Target, the HicB-like antitoxin domain-containing protein: MEKFQVIKNGIVFELEPEEEGGFTITAPSLPGCISYGKTIDEALEMIKDAMRGWLEVAKEEGIDIPEEVEKAVFVTH

Starting design, an 88-residue minibinder: QLRNAEIEISAKELEEALRRIREDVVDIPEDLRLTVRLTGPNRFTITLRIGDRVITGTGKFPEPIKSEATLIAFGAKSAAQVLEALQQ

Predicted complex (target, then binder):
Amino acid sequence: MEKFQVIKNGIVFELEPEEEGGFTITAPSLPGCISYGKTIDEALEMIKDAMRGWLEVAKEEGIDIPEEVEKAVFVTH
Amino acid sequence: QLRNAEIEISAKELEEALRRIREDVVDIPEDLRLTVRLTGPNRFTITLRIGDRVITGTGKFPEPIKSEATLIAFGAKSAAQVLEALQQ
């Protein structure tokens, strides 16, 4: 099944339909940030929480955070 | 069993996990160490160590994570994405 992209709040997300159903979702701008949802909308909601966790860890580790990521996560709460 | 699970995965085990889920295999450094940690019922983090480098990733599920195999599979997918980004 082919991966496809969705852009939301200026962030590119990559979705992969799973054979079992649902979608694995990643954010290429946040390497290692991953989630899953039964629908595209659920996957987009779920990855918001994973993105917040990624940002918390990135700040603790002193990793640079892209400006567009900070805006998308902190604005869309 | 899965409450507060922490799984350490070697470079060889990561390669096997990625092959098992049919992901394209990236070049995996032999000194790589991967820790996959359940940080909540449906939330996990990974820590990828390659020499001095420490890189992290995060994941979230809509339902509680009930199996070690599921946790490892998603941890491995997260790690693969990190490795691909490092090669860019």

The site centres on the target strand that carries Ile34, Ser35 and Tyr36, together with the preceding loop at Pro31 and Gly32. A helix bearing Met46, Ala50, Trp54 and Val57 borders one side, and acidic residues lie on the other. The binder's fourth strand pairs with the target backbone, while its second helix lies across target Ile34 and Pro31. All structures and binding effects described here are computed, not measured in a laboratory.

Each variant is compared with the template, the best design up to that point. The first changes binder glycine 59 to aspartate in the fourth strand, where the glycine grazes target Ile34 and Ala50. Checked in silico, it looks like a large downgrade. No reliable complex emerges, possibly because a charged side chain cannot fit where the strands meet.

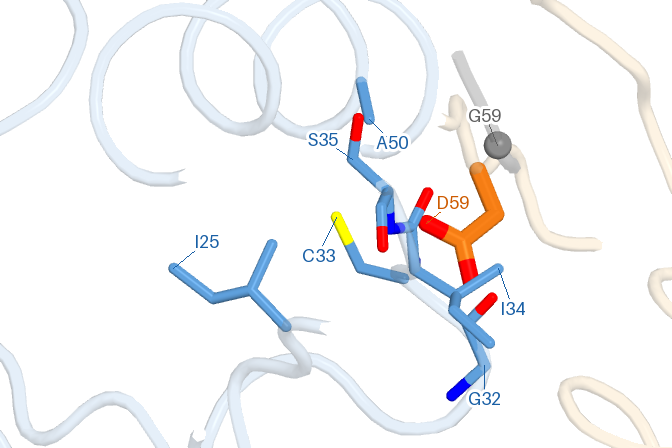
Glycine 59 (gray) to aspartate (orange) is laid onto the template's pose, with target residues including Ile34 and Ala50 in blue. In every panel, a dashed line is a polar contact in that particular model; a bond that most other predictions lack is treated as absent in the text.

The next variant combines threonine 58 to valine with glutamine 81 to tryptophan. Binder Thr58 pairs through its backbone with target Gly32 and Ile34, rests against Gly53 and Trp54, and hydrogen-bonds to the backbone of Ala50 and Trp54. Binder Gln81, in the second helix, contacts target Thr26 and Pro31 and hydrogen-bonds to the backbone of Ala27 and Gly32. So altered, the binder is predicted to bind more weakly. Its placement is uncertain, and neither substitution can be blamed alone.

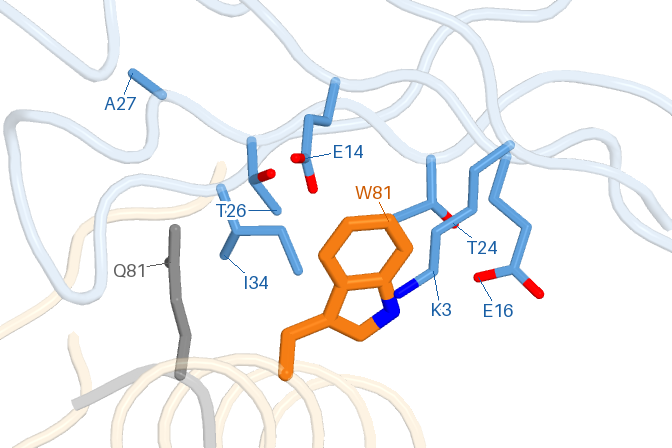
Glutamine 81 to tryptophan is shown with target Glu14, Glu16, Thr26 and Ala27.

Another pair is phenylalanine 61 to valine and glutamine 81 to threonine. Binder Phe61, in the loop after the fourth strand, leans on target Tyr36, while Gln81 meets the target around Pro31. With both substitutions in the sequence, predicted affinity is lower. No dependable structure is available to explain the loss.

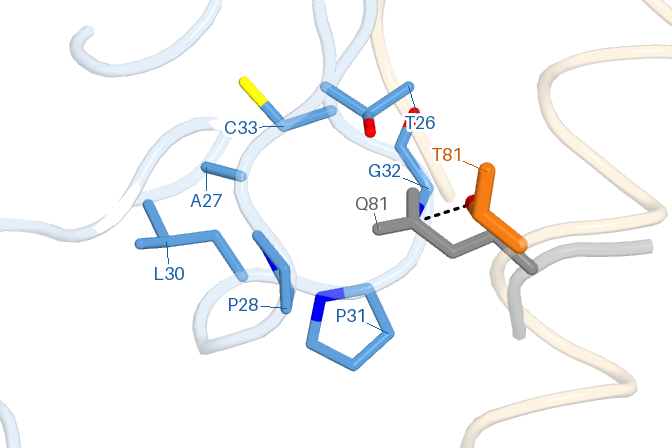
Glutamine 81 to threonine is shown with target Thr26, Pro31 and Gly32.

Phenylalanine 61 to leucine changes only the side chain resting on target Tyr36. The modelled complex is much tighter, and this variant becomes the template. Leu61 lightly touches target Ser35, Tyr36 and Met46. Elsewhere, binder Gln81 loses its bond to target Ala27, and binder Glu84 approaches the like-charged target Glu14. These contacts do not explain the gain, although leucine may fit more easily than a rigid ring.

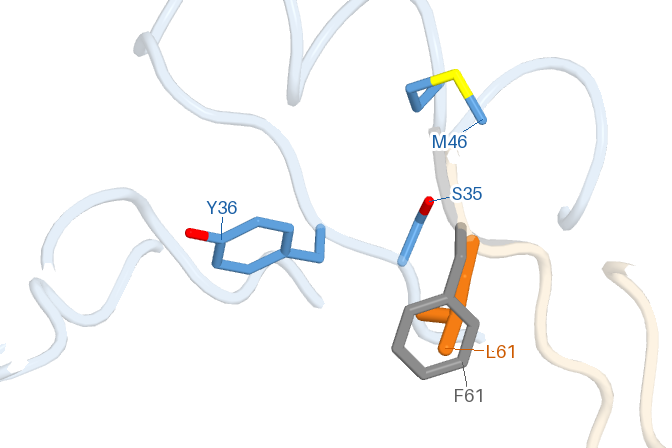
Phenylalanine 61 to leucine appears beside target Ser35, Tyr36 and Met46.

Glycine 59 to alanine adds a methyl group where the binder strand skims target Ile34 and Ala50. Computed affinity falls sharply, and the binder has no well-defined placement. Since alanine and aspartate both fare badly, lack of room is a likelier cause than charge alone.

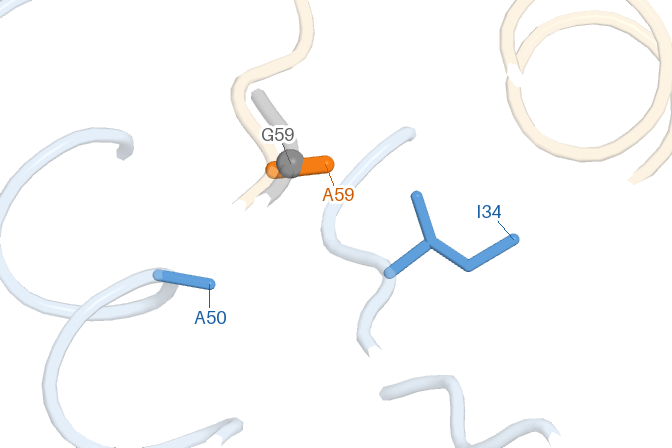
Glycine 59 to alanine appears beside target Ile34 and Ala50.

Serine 78 to tyrosine replaces a second-helix residue that hydrogen-bonds to the backbone of target Gly32 and sits against Gly32 and Ile34. In silico, this looks like a major step down. No trustworthy complex forms, suggesting that the helix lies too close to the target to admit a ring.

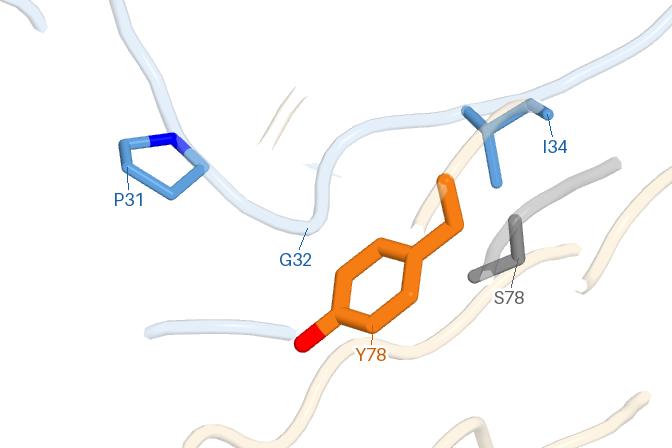
Serine 78 to tyrosine is shown with target Pro31, Gly32 and Ile34.

Arginine 20 to lysine alters a position in the binder's first helix that has no lasting target contact. With this change, the binder is expected to bind about as strongly. Lysine keeps the charge and likewise makes no steady contact, and the template retains arginine.

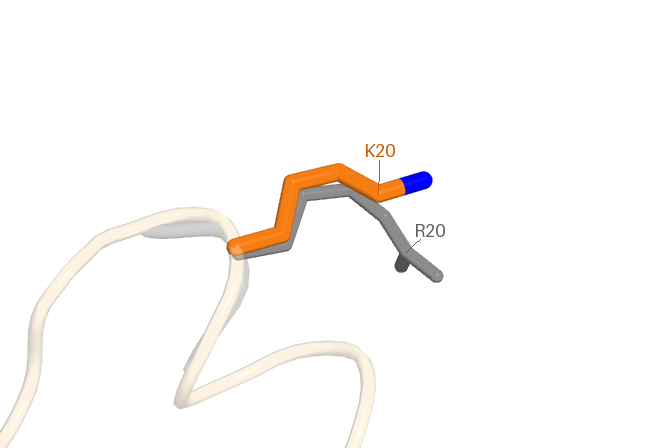
Arginine 20 to lysine is shown with no target residue near enough to draw.

Serine 78 to threonine adds a methyl branch next to the hydroxyl that bonds to target Gly32. Once it is in place, predicted affinity is much lower, and the docking is uncertain. A hydroxyl alone appears insufficient, probably because even slight extra bulk crowds the target.

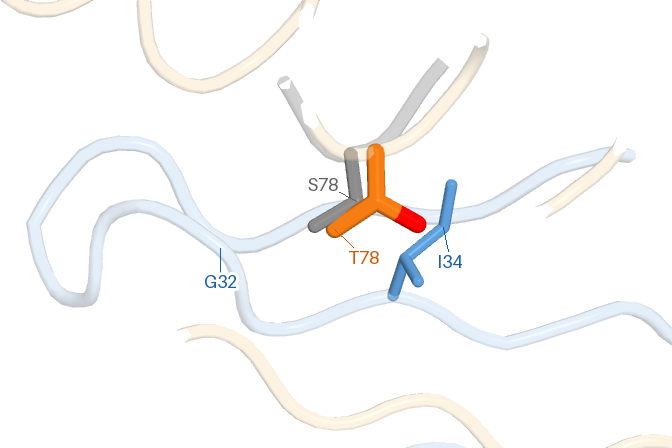
Serine 78 to threonine appears beside target Gly32 and Ile34.

Glutamine 81 to tyrosine replaces the amide side chain that touches target Thr26 and Pro31 and bonds to the Gly32 backbone. The complex is predicted to be far weaker than the template's, with no reliable geometry. The ring may be unable to fit while preserving that hydrogen bond.

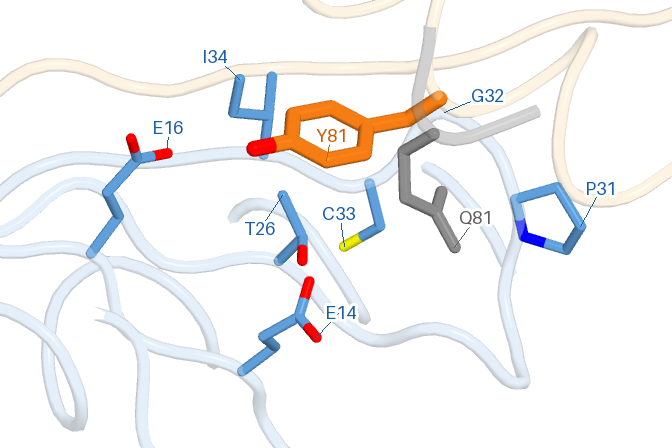
Glutamine 81 to tyrosine is shown with target Thr26, Pro31 and Gly32.

Phenylalanine 74 to asparagine changes a second-helix residue lying against target Ile34 and Tyr36. Modelled affinity drops steeply, and no convincing arrangement is found. A short, polar side chain presumably cannot cover this hydrophobic patch as the phenyl ring does.

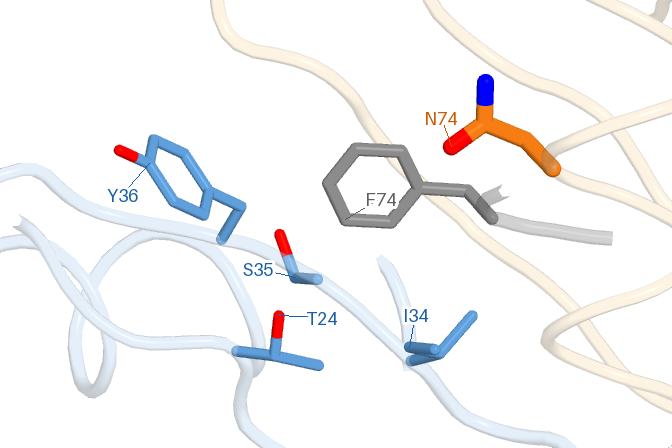
Phenylalanine 74 to asparagine is shown with target Thr24, Ile34, Ser35 and Tyr36.

Alanine 73 to lysine affects the neighbouring helix position, which makes no consistent target contact. Evaluated computationally, it looks like an upgrade and is carried into the template. Lys73 forms salt bridges with target Glu18 and Glu20, so the gain likely comes from reaching acidic groups with a long, positively charged side chain.

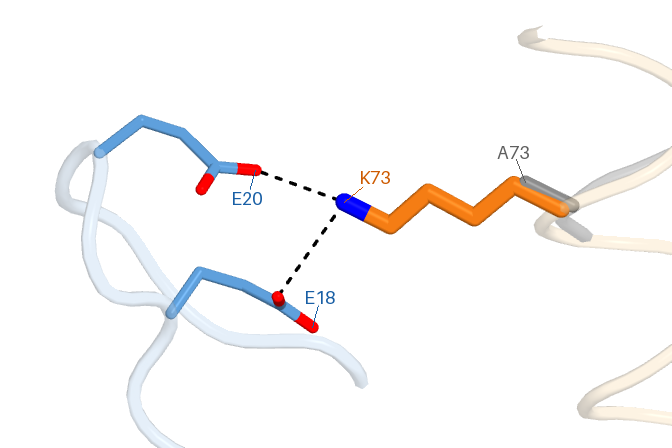
Alanine 73 to lysine appears beside target Glu18 and Glu20.

Leucine 61 to aspartate puts a charge where the binder loop brushes target Ser35, Tyr36 and Met46. This binder is predicted to bind far more weakly and cannot be placed with confidence. A carboxylate would probably shed water at a cost in these largely nonpolar surroundings.

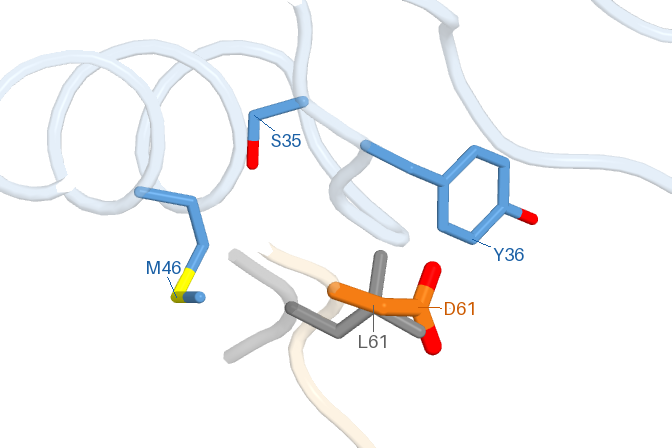
Leucine 61 to aspartate is shown with target Ser35, Tyr36 and Met46.

Glutamine 81 to methionine keeps a similar length beside target Thr26 and Pro31 but replaces the amide bonded to Gly32. With methionine present, computed affinity is much lower. Met81 touches target Thr26, Ala27, Pro28, Pro31 and Gly32 without the hydrogen bond, and binder Ser78 loses contact with target Ile34. Broader packing apparently does not make up for the polar interaction.

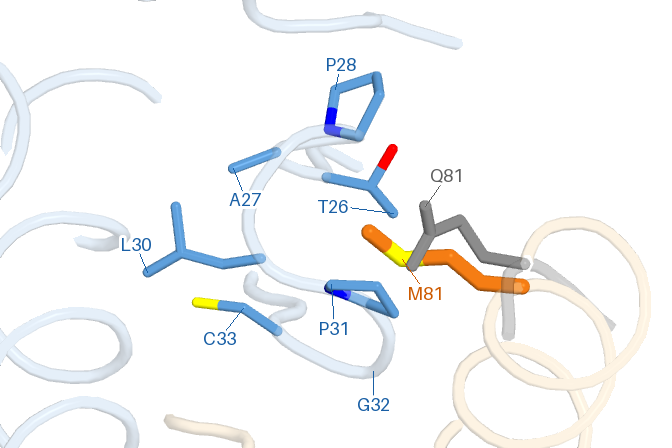
Glutamine 81 to methionine is shown with target Thr26, Ala27, Pro28, Pro31 and Gly32.

Serine 78 to tyrosine recurs on the template containing Lys73, where the serine still meets target Gly32 and Ile34. The modelled complex is again far weaker and poorly defined. The added salt bridges seem unable to offset the presumed crowding.

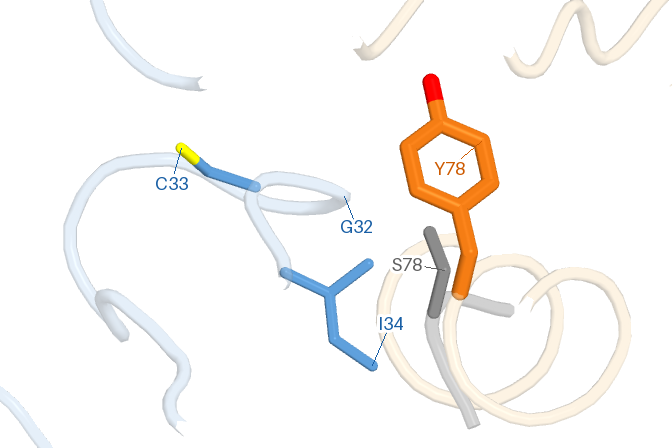
Serine 78 to tyrosine appears beside target Gly32, Cys33 and Ile34.

Threonine 58 to valine is next paired with glutamine 81 to serine. Binder Thr58 joins the strand pairing and bonds to the target helix backbone, while binder Gln81 engages target Thr26, Pro31 and Gly32. Predicted affinity rises, and both substitutions enter the template. Val58 gives up the helix hydrogen bonds but keeps the strand pairing and its contact with target Gly53 and Trp54. Ser81 retains only the bond to target Gly32. Binder Leu61 settles against target Ser35, while binder Lys60 and Ser78 lose contact with target Met46 and Ile34, respectively. Valine may suit the nonpolar helix surface, and serine may supply the bond with less bulk, but neither effect is isolated.

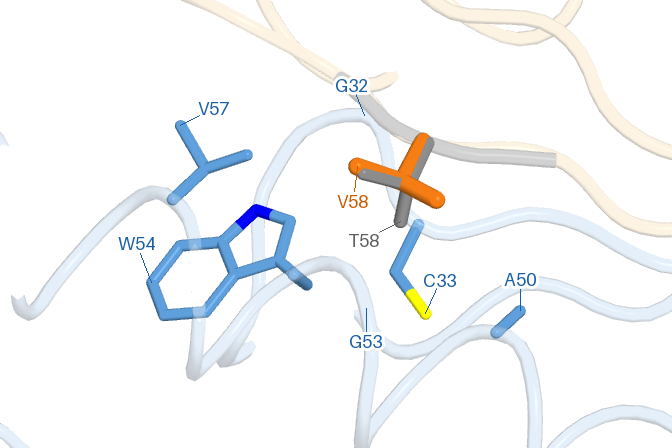
Threonine 58 to valine is shown with target Gly32, Ala50, Gly53 and Trp54.

Threonine 56 to arginine is combined with lysine 73 to arginine. Binder Thr56, in the fourth strand, touches target Val57 and hydrogen-bonds to Glu61, while binder Lys73 bridges target Glu18 and Glu20. In silico, the pair makes little difference, and the template stands. Arg56 keeps the Val57 contact and forms a salt bridge with target Glu61, whereas Arg73 pairs only with Glu18. The gain and loss may cancel.

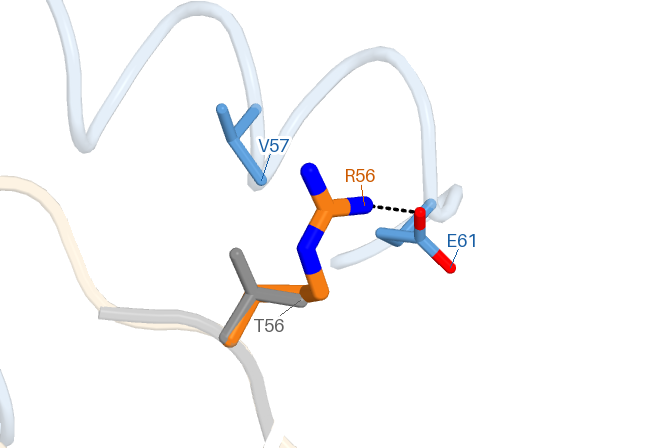
Threonine 56 to arginine appears beside target Val57 and Glu61.

The best design carries Val58, Leu61, Lys73 and Ser81. Its interface is modelled with confidence, and it is predicted to bind far better than the starting design.

Its sequence: QLRNAEIEISAKELEEALRRIREDVVDIPEDLRLTVRLTGPNRFTITLRIGDRVITGVGKLPEPIKSEATLIKFGAKSAASVLEALQQ

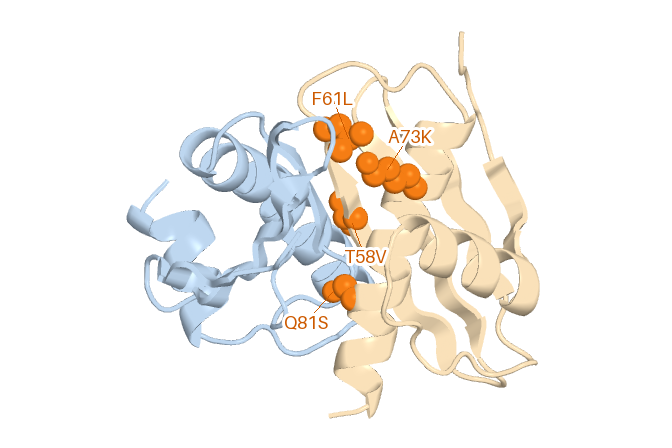
The whole complex shows the target in pale blue and the binder in pale orange, with side chains that differ from the start as orange spheres.

Against this target, the predictions favor a binder strand that pairs through positions 58 and 60 with the backbone of target Gly32 and Ile34, with glycine at binder position 59. They favor leucine over phenylalanine or aspartate at 61, and a large hydrophobic residue, here phenylalanine, at 74 to cover target Ile34 and Tyr36. Binder Lys73 and Lys77 complement the acidic patch of target Glu16, Glu18 and Glu20. The backbone of target Gly32 is best met by serine at binder position 78 and a hydrogen-bond donor at 81, either glutamine or, better in combination with Val58, serine. The predictions argue against adding a side chain at 59, bulk at 78, negative charge at 61, a small polar residue at 74, or an aromatic residue or methionine at 81.